Mutating a minibinder against a Pseudomonadota transposase

A phenylalanine on a strand of the target, a transposase from Pseudomonadota, offers its aromatic ring to a site that mixes nonpolar and charged side chains. A 70-residue minibinder meets this site with two helices joined by a loop. Every structure and binding effect described here is computed rather than measured.

Target sequence, possibly one domain of the protein: MDYFQGVVAEYLRADRSMFVNPEILLQLDEGVGPKKGRFWYCDLMAVSFRERSVYLCEVTYSTSASALIKRLGSWRTHWPELKTAICRDCNIASDWPILPWVFLPETHKAVYDRKLLALGLSKHSGMPAPRFTALEGVVPWKYRTWDRVSEAHKSHSP

Starting binder: MTERERLERKFEERFEHLMEFLENIRELYEEDGTPPSPEELMEAFFAAFRSHARQRPYHEAALEEEEEEQ

Computed backbone of the complex, before any changes:
Amino acid sequence: MDYFQGVVAEYLRADRSMFVNPEILLQLDEGVGPKKGRFWYCDLMAVSFRERSVYLCEVTYSTSASALIKRLGSWRTHWPELKTAICRDCNIASDWPILPWVFLPETHKAVYDRKLLALGLSKHSGMPAPRFTALEGVVPWKYRTWDRVSEAHKSHSP
Amino acid sequence: MTERERLERKFEERFEHLMEFLENIRELYEEDGTPPSPEELMEAFFAAFRSHARQRPYHEAALEEEEEEQ
């Protein structure tokens, strides 16, 4: 687990309602045999008990965000199967939302946003637009140690 | 450390985080006064535990594929 993934993991775990599982293998097919193009290492999976939601978290410092955009495109292409696999492997009820959540530097967001728009996520798969949190915002001096509201919770809380 | 030892430690750490999560839920119950129902607690526990149990064979199979392609 690299340094930035570790920082984000601690940020997510500061919300005591989240169970955070790093380096989760998302595999479309049942069984134990990875098939090229049908499995991915997700940087972090966060299961929010309070929101009854699952977040597929990806952390990158890349200026181009190319690998991230390729990953999101693959997830878009397979979204219904991916939701089924997550519910299967994690015992999640099928009515829990599953959402991508990306963490990258604010200075790289413009490139990411252009590539995300070009990818065209909103219509065919049912895959929601990813949530974004700037890596600069997940530093320890910007959040409390426990019971911290995540960016998603802030958008839903007064 | 071997790749197998790293895998074992990774899954030990995941179990430790599961136990921390259960304690976090208990603390929230005591502080907020609105406890999760027993059903919600069991649901959270089985989601975390099943994810752990499913992931180990997946990671072992992925490691075997890497060793065969070297």

Each step mutates the parent sequence, meaning the best binder so far, and is judged against it. Residues belong to the binder unless marked as the target's.

We begin with P35->L, in the loop, which is predicted to enhance binding greatly. Neither side chain keeps a steady contact with the target, and H17 loses its hydrogen bond to target R13, so the contacts do not explain the gain. Removing proline's backbone restraint may help the helices settle. L35 is carried forward.

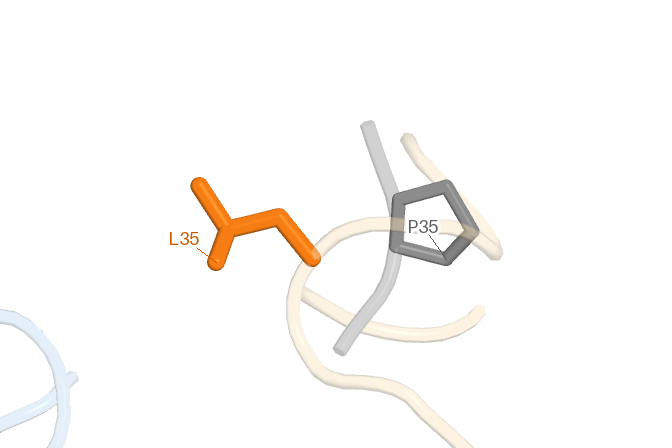
P35->L, with no target residue near enough to draw; close-ups show the old side chain in gray, the new in orange and target residues in blue. Dashes in these pictures mark polar contacts in a single prediction; the description keeps to bonds found in a majority of the models.

When E40->L is modeled in helix 2, the complex is stabilized. The glutamate forms a salt bridge with target R52, whereas leucine rests against target F49 and W96. Covering these aromatic rings is probably worth more than an ion pair that competes with water. L40 joins the parent sequence.

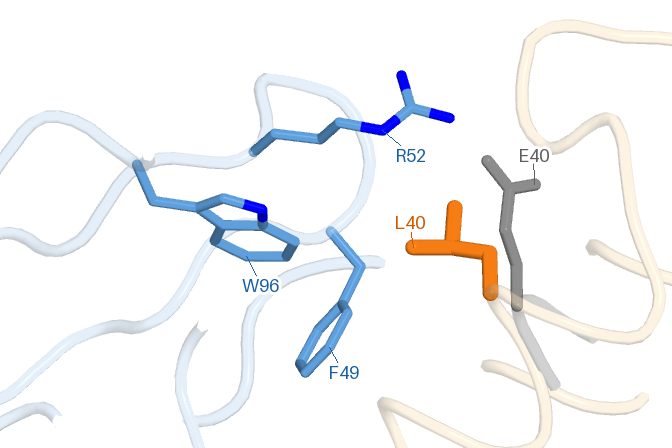
E40->L beside target F49, R52 and W96.

For R50->H, in helix 2, the model expects binding to fall. Histidine preserves arginine's hydrogen bond to the backbone of target R88 and its packing against target D89 and N91. Both H50 and S51 also gain packing against target C90, so the contacts leave the decline unexplained. The parent sequence is unchanged.

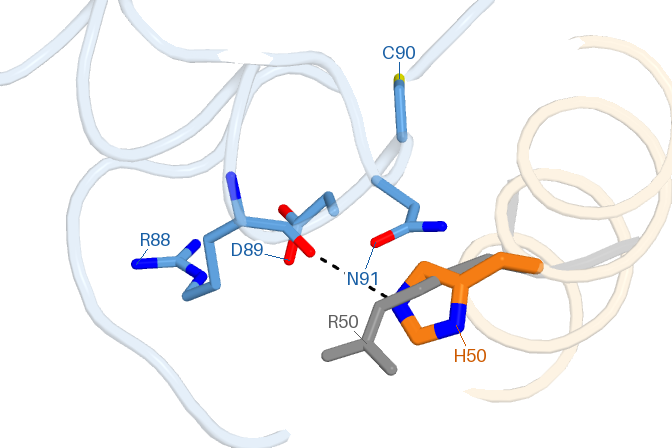
R50->H with target R88, D89, C90 and N91.

The next step combines R14->F and N24->Y in helix 1 with L40->M, and predicted binding moves sharply downward. F14 cannot make arginine's hydrogen bonds to the backbone of target P22 and E23, and M40 leaves target F49 and W96. Y24 keeps target R16 and adds target S17, but the binder shifts and K10 loses its salt bridge to target E23. Any of these mutations could contribute, and none is kept.

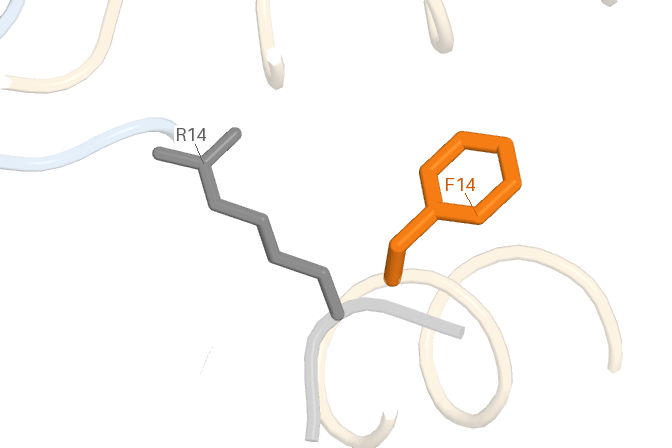
R14->F, with the old binder overlaid on the new pose and no target residue near enough to draw.

Examining L28->D, R50->Q and Y58->Q together gives a large predicted loss, with no reliable placement of the binder. In the parent sequence, L28 in helix 1 lies against target R16 and S17, while R50 and Y58 in helix 2 engage target R88 and D89. Y58 also covers target L25, Q27 and V32. The polar replacements may supply too little packing surface, though their effects cannot be separated. All are discarded.

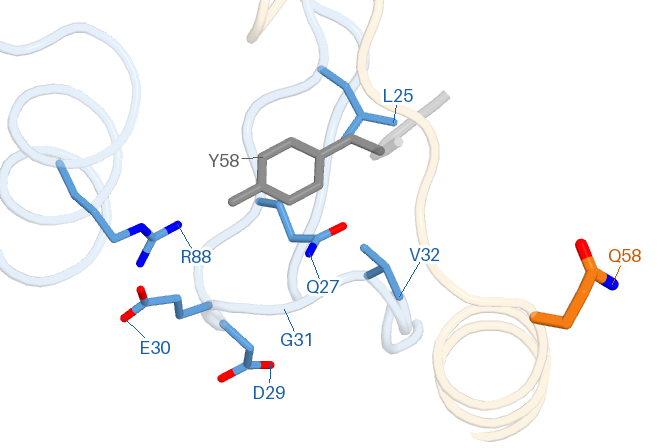
Y58->Q overlaid on the earlier pose, near target L25, Q27, V32 and R88.

Next comes E27->D, in helix 1, which is predicted to leave binding about the same. Aspartate keeps the charge but is shorter, and the salt bridge to target R16 dwindles to a glancing contact. That bridge seems dispensable, perhaps because E31 can pair with the same arginine. E27 stays.

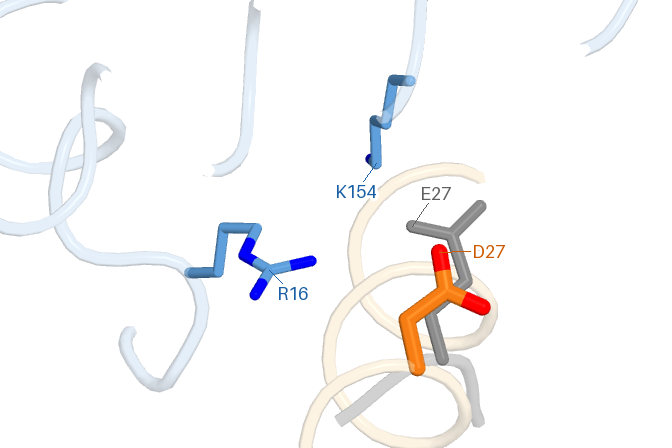
E27->D with target R16 and K154.

When F21->Y in helix 1 is modeled with F46->D and P57->E in helix 2, the complex is strongly destabilized. Y21 retains the ring's contacts with target M18, F19 and F49 and adds target S17. D46 only grazes target C90 and N91, where F46 packs against the latter, and E57 loses proline's faint contact with target V32. Y58 also loses its hydrogen bond to target R88. This step alone cannot apportion the loss, and the set is dropped.

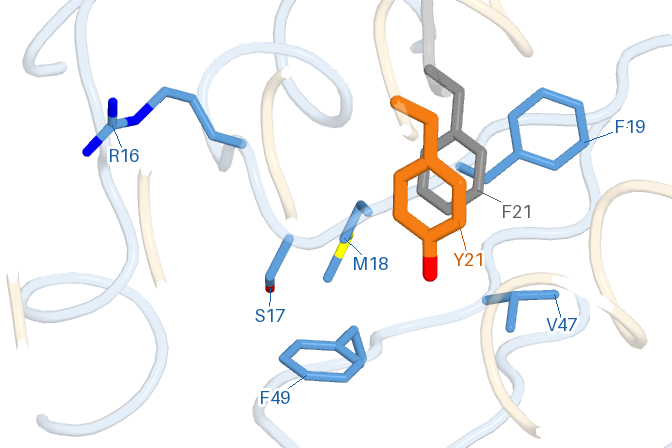
F21->Y among target S17, M18, F19 and F49.

For Y58->R, the model expects binding to fall steeply. Tyrosine packs against target L25, Q27, V32 and D89 and hydrogen bonds to target R88 and D89. The variant has no trustworthy bound structure, so we can only infer that arginine fails to replace the ring and hydroxyl in this background. Y58 remains.

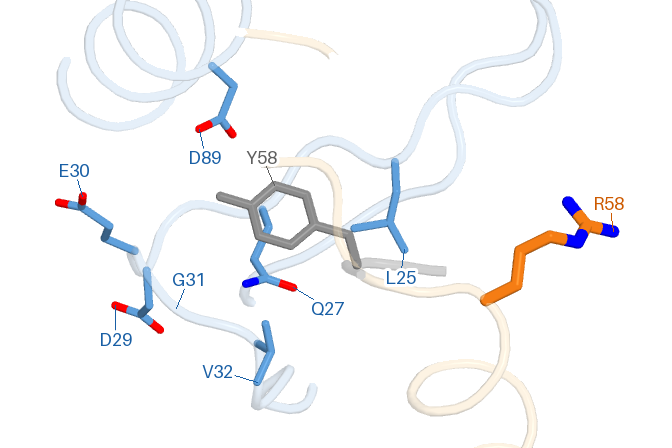
Y58->R overlaid on the earlier pose, near target L25, Q27, V32 and D89.

With K10->E, F21->D and L40->I, the predicted direction is steeply downward. Reversing the charge at position 10, in helix 1, removes the salt bridge to target E23. D21 still touches target F19 but leaves target M18 and F49, instead pairing with target R13 and hydrogen bonding to the backbone of target V20. I40 keeps target W96 and trades target F49 for target R52, and the binder shifts. The new polar contacts apparently cannot repay the combined losses, and the parent sequence stands.

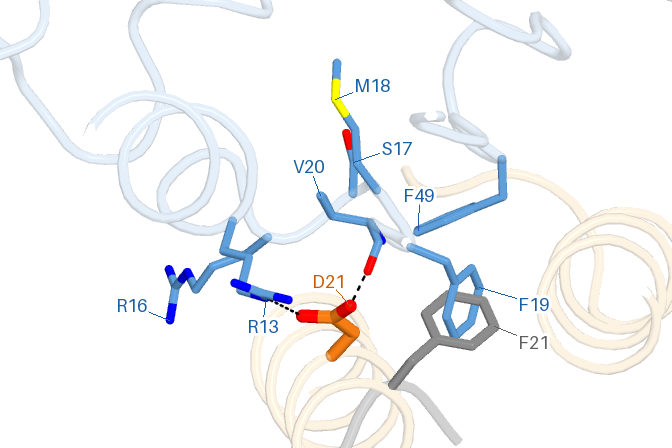
F21->D with target R13, M18, F19, V20 and F49.

Examined alone, F21->Y gives a large predicted loss relative to the parent sequence. Either ring contacts target M18, F19 and F49, but I25 now loses target S17 and L40 loses target W96, while E43 gains a salt bridge to target R52. The added hydroxyl may fit poorly in this nonpolar patch and disturb nearby packing. It could also account for much of the loss in the earlier combination containing Y21. F21 is retained.

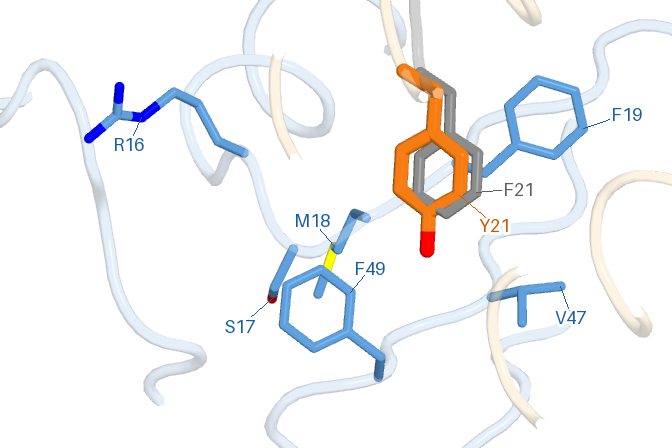
F21->Y beside target M18, F19, V47 and F49.

Now consider R50->H, S51->I and P57->A, all in helix 2, which together are predicted to enhance binding. Serine only brushes its target neighbors, whereas I51 packs against target F19, M45 and C90. H50 keeps arginine's contacts and adds target C90, A57 has no lasting contact, and A62 gains target P34. Because R50->H alone is unfavorable, isoleucine filling a hydrophobic space is a plausible explanation, but no variant isolates it. All three mutations enter the parent sequence.

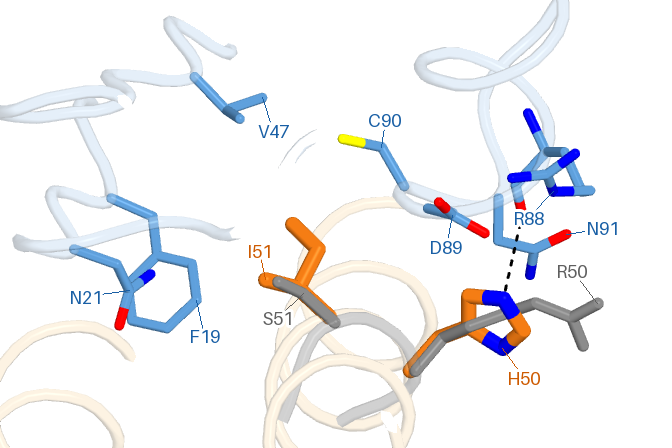
S51->I and R50->H with target F19, R88, D89, C90 and N91.

When H59->Y is modeled in helix 2, the stability of the complex is essentially unaffected. Both rings lie against target Y41 and hydrogen bond to the backbone of target E23, suggesting that either polar aromatic serves. The salt bridge from R54 to target E30 and the contact of A62 with target P34 disappear at little apparent cost. H59 stays.

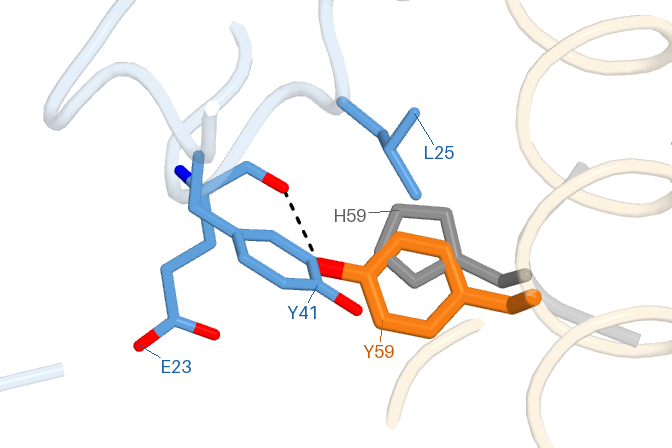
H59->Y with target E23, L25 and Y41.

For A48->V, in helix 2, the model expects binding to fall sharply. Alanine sits against target F19, and valine touches target F49 as well. However, H59 loses its hydrogen bond to the backbone of target E23, and A62 leaves target P34. The branched side chain probably wedges the helix away from its best fit, so an added contact need not help. A48 is kept.

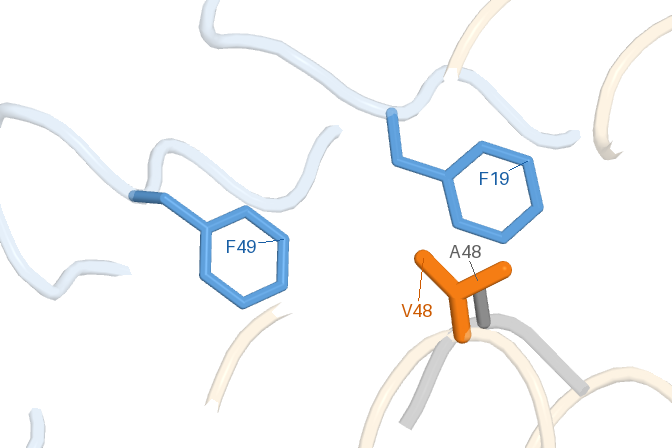
A48->V against target F19 and F49.

Combining E43->R, A47->D and A48->L in helix 2 sends predicted binding far downward, and no dependable bound arrangement emerges. In the parent sequence, E43 skims target F49 and W96, A47 rests on target F49, and A48 on target F19. Charge and bulk in place of the alanines likely suit this aromatic surface poorly, although no single mutation can be blamed. None is carried forward.

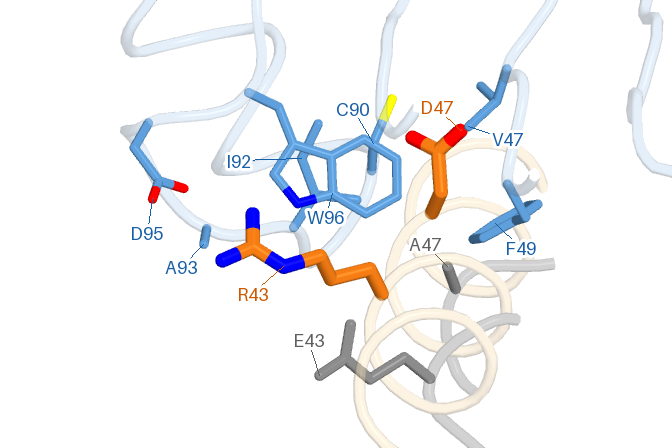
E43->R and A47->D overlaid on the earlier pose, near target V47, F49, I92 and W96.

For the Q55->R variant, also in helix 2, the computed result is a large loss of binding. Glutamine packs against target I24 and L25 and hydrogen bonds to the latter's backbone. Arginine lies along target L25, Q27 and V32, bonds to the backbone of target G31 and pairs with target D89, close to the positive charge of target R88. The binder shifts, and L41 and F45 replace L40, A44 and A47 on target F49. Glutamine seems to help hold the helix in register, and it stays.

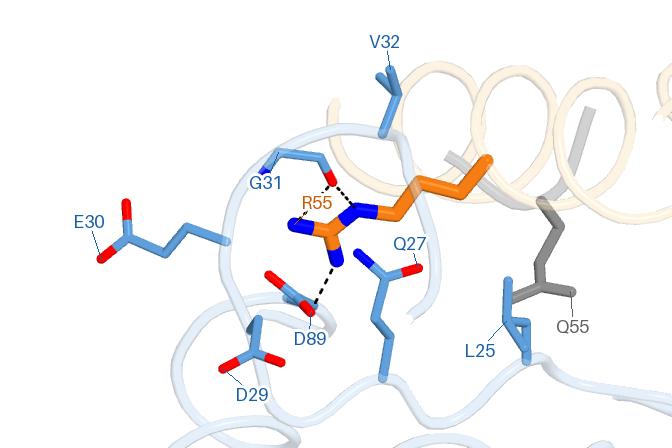
Q55->R with the old binder overlaid on the new pose, near target L25, Q27, G31, V32 and D89.

We look at Y58->R in the current parent sequence, and the prediction is little change in binding. Arginine gives up tyrosine's packing against target L25 and its hydrogen bond to target R88, whose like charge is now close by. In exchange, it contacts target Q27 and V32, bonds to the backbone of target D29, E30 and G31, and pairs with target D89. R54 loses target E30, and A62 loses target P34. The contrast with the earlier Y58->R step suggests that the mutations at 50, 51 and 57 let the binder tolerate this trade. Y58 is retained.

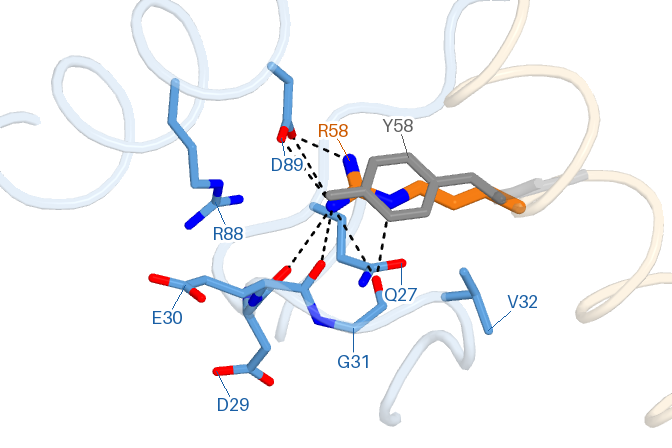
Y58->R with target Q27, D29, E30, G31, V32, R88 and D89.

The best design carries P35->L, E40->L, R50->H, S51->I and P57->A, and is predicted to bind far better than the start, with a confidently modeled interface.

Final binder: MTERERLERKFEERFEHLMEFLENIRELYEEDGTLPSPELLMEAFFAAFHIHARQRAYHEAALEEEEEEQ

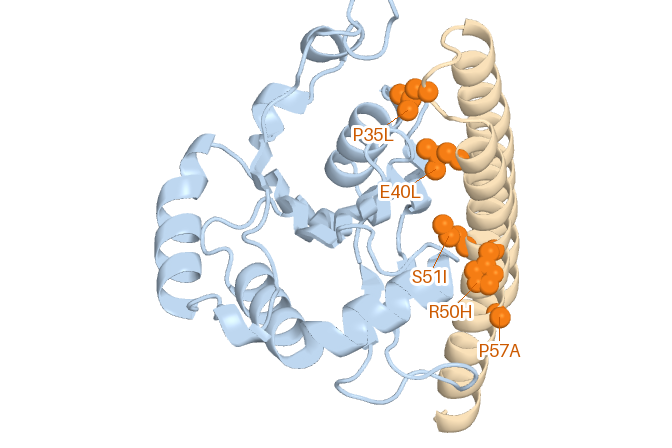
The final complex, with the target in pale blue, the binder in pale orange and side chains that differ from the start as orange spheres.

The predictions favor a binder that covers target F19 and F49 with closely fitted nonpolar side chains: phenylalanine at 21, leucine at 40, small alanines at 44, 47 and 48, and probably isoleucine at 51. They also prefer leucine to proline at loop position 35, which touches target R50 in the final model.

Around that core, the favored design places K10 and R14 by target E23 and P22, Q55 on the backbone of target L25, and H50, R54 and Y58 around target D89, though several of these are never tested alone. There is room for aspartate at 27, tyrosine at 59 and, depending on background, arginine at 58. The predictions argue against a hydroxyl at 21, extra bulk at 48 and arginine at 55, and, on the weaker evidence of combined mutations, against negative charge at packing positions 21, 28, 46 and 47.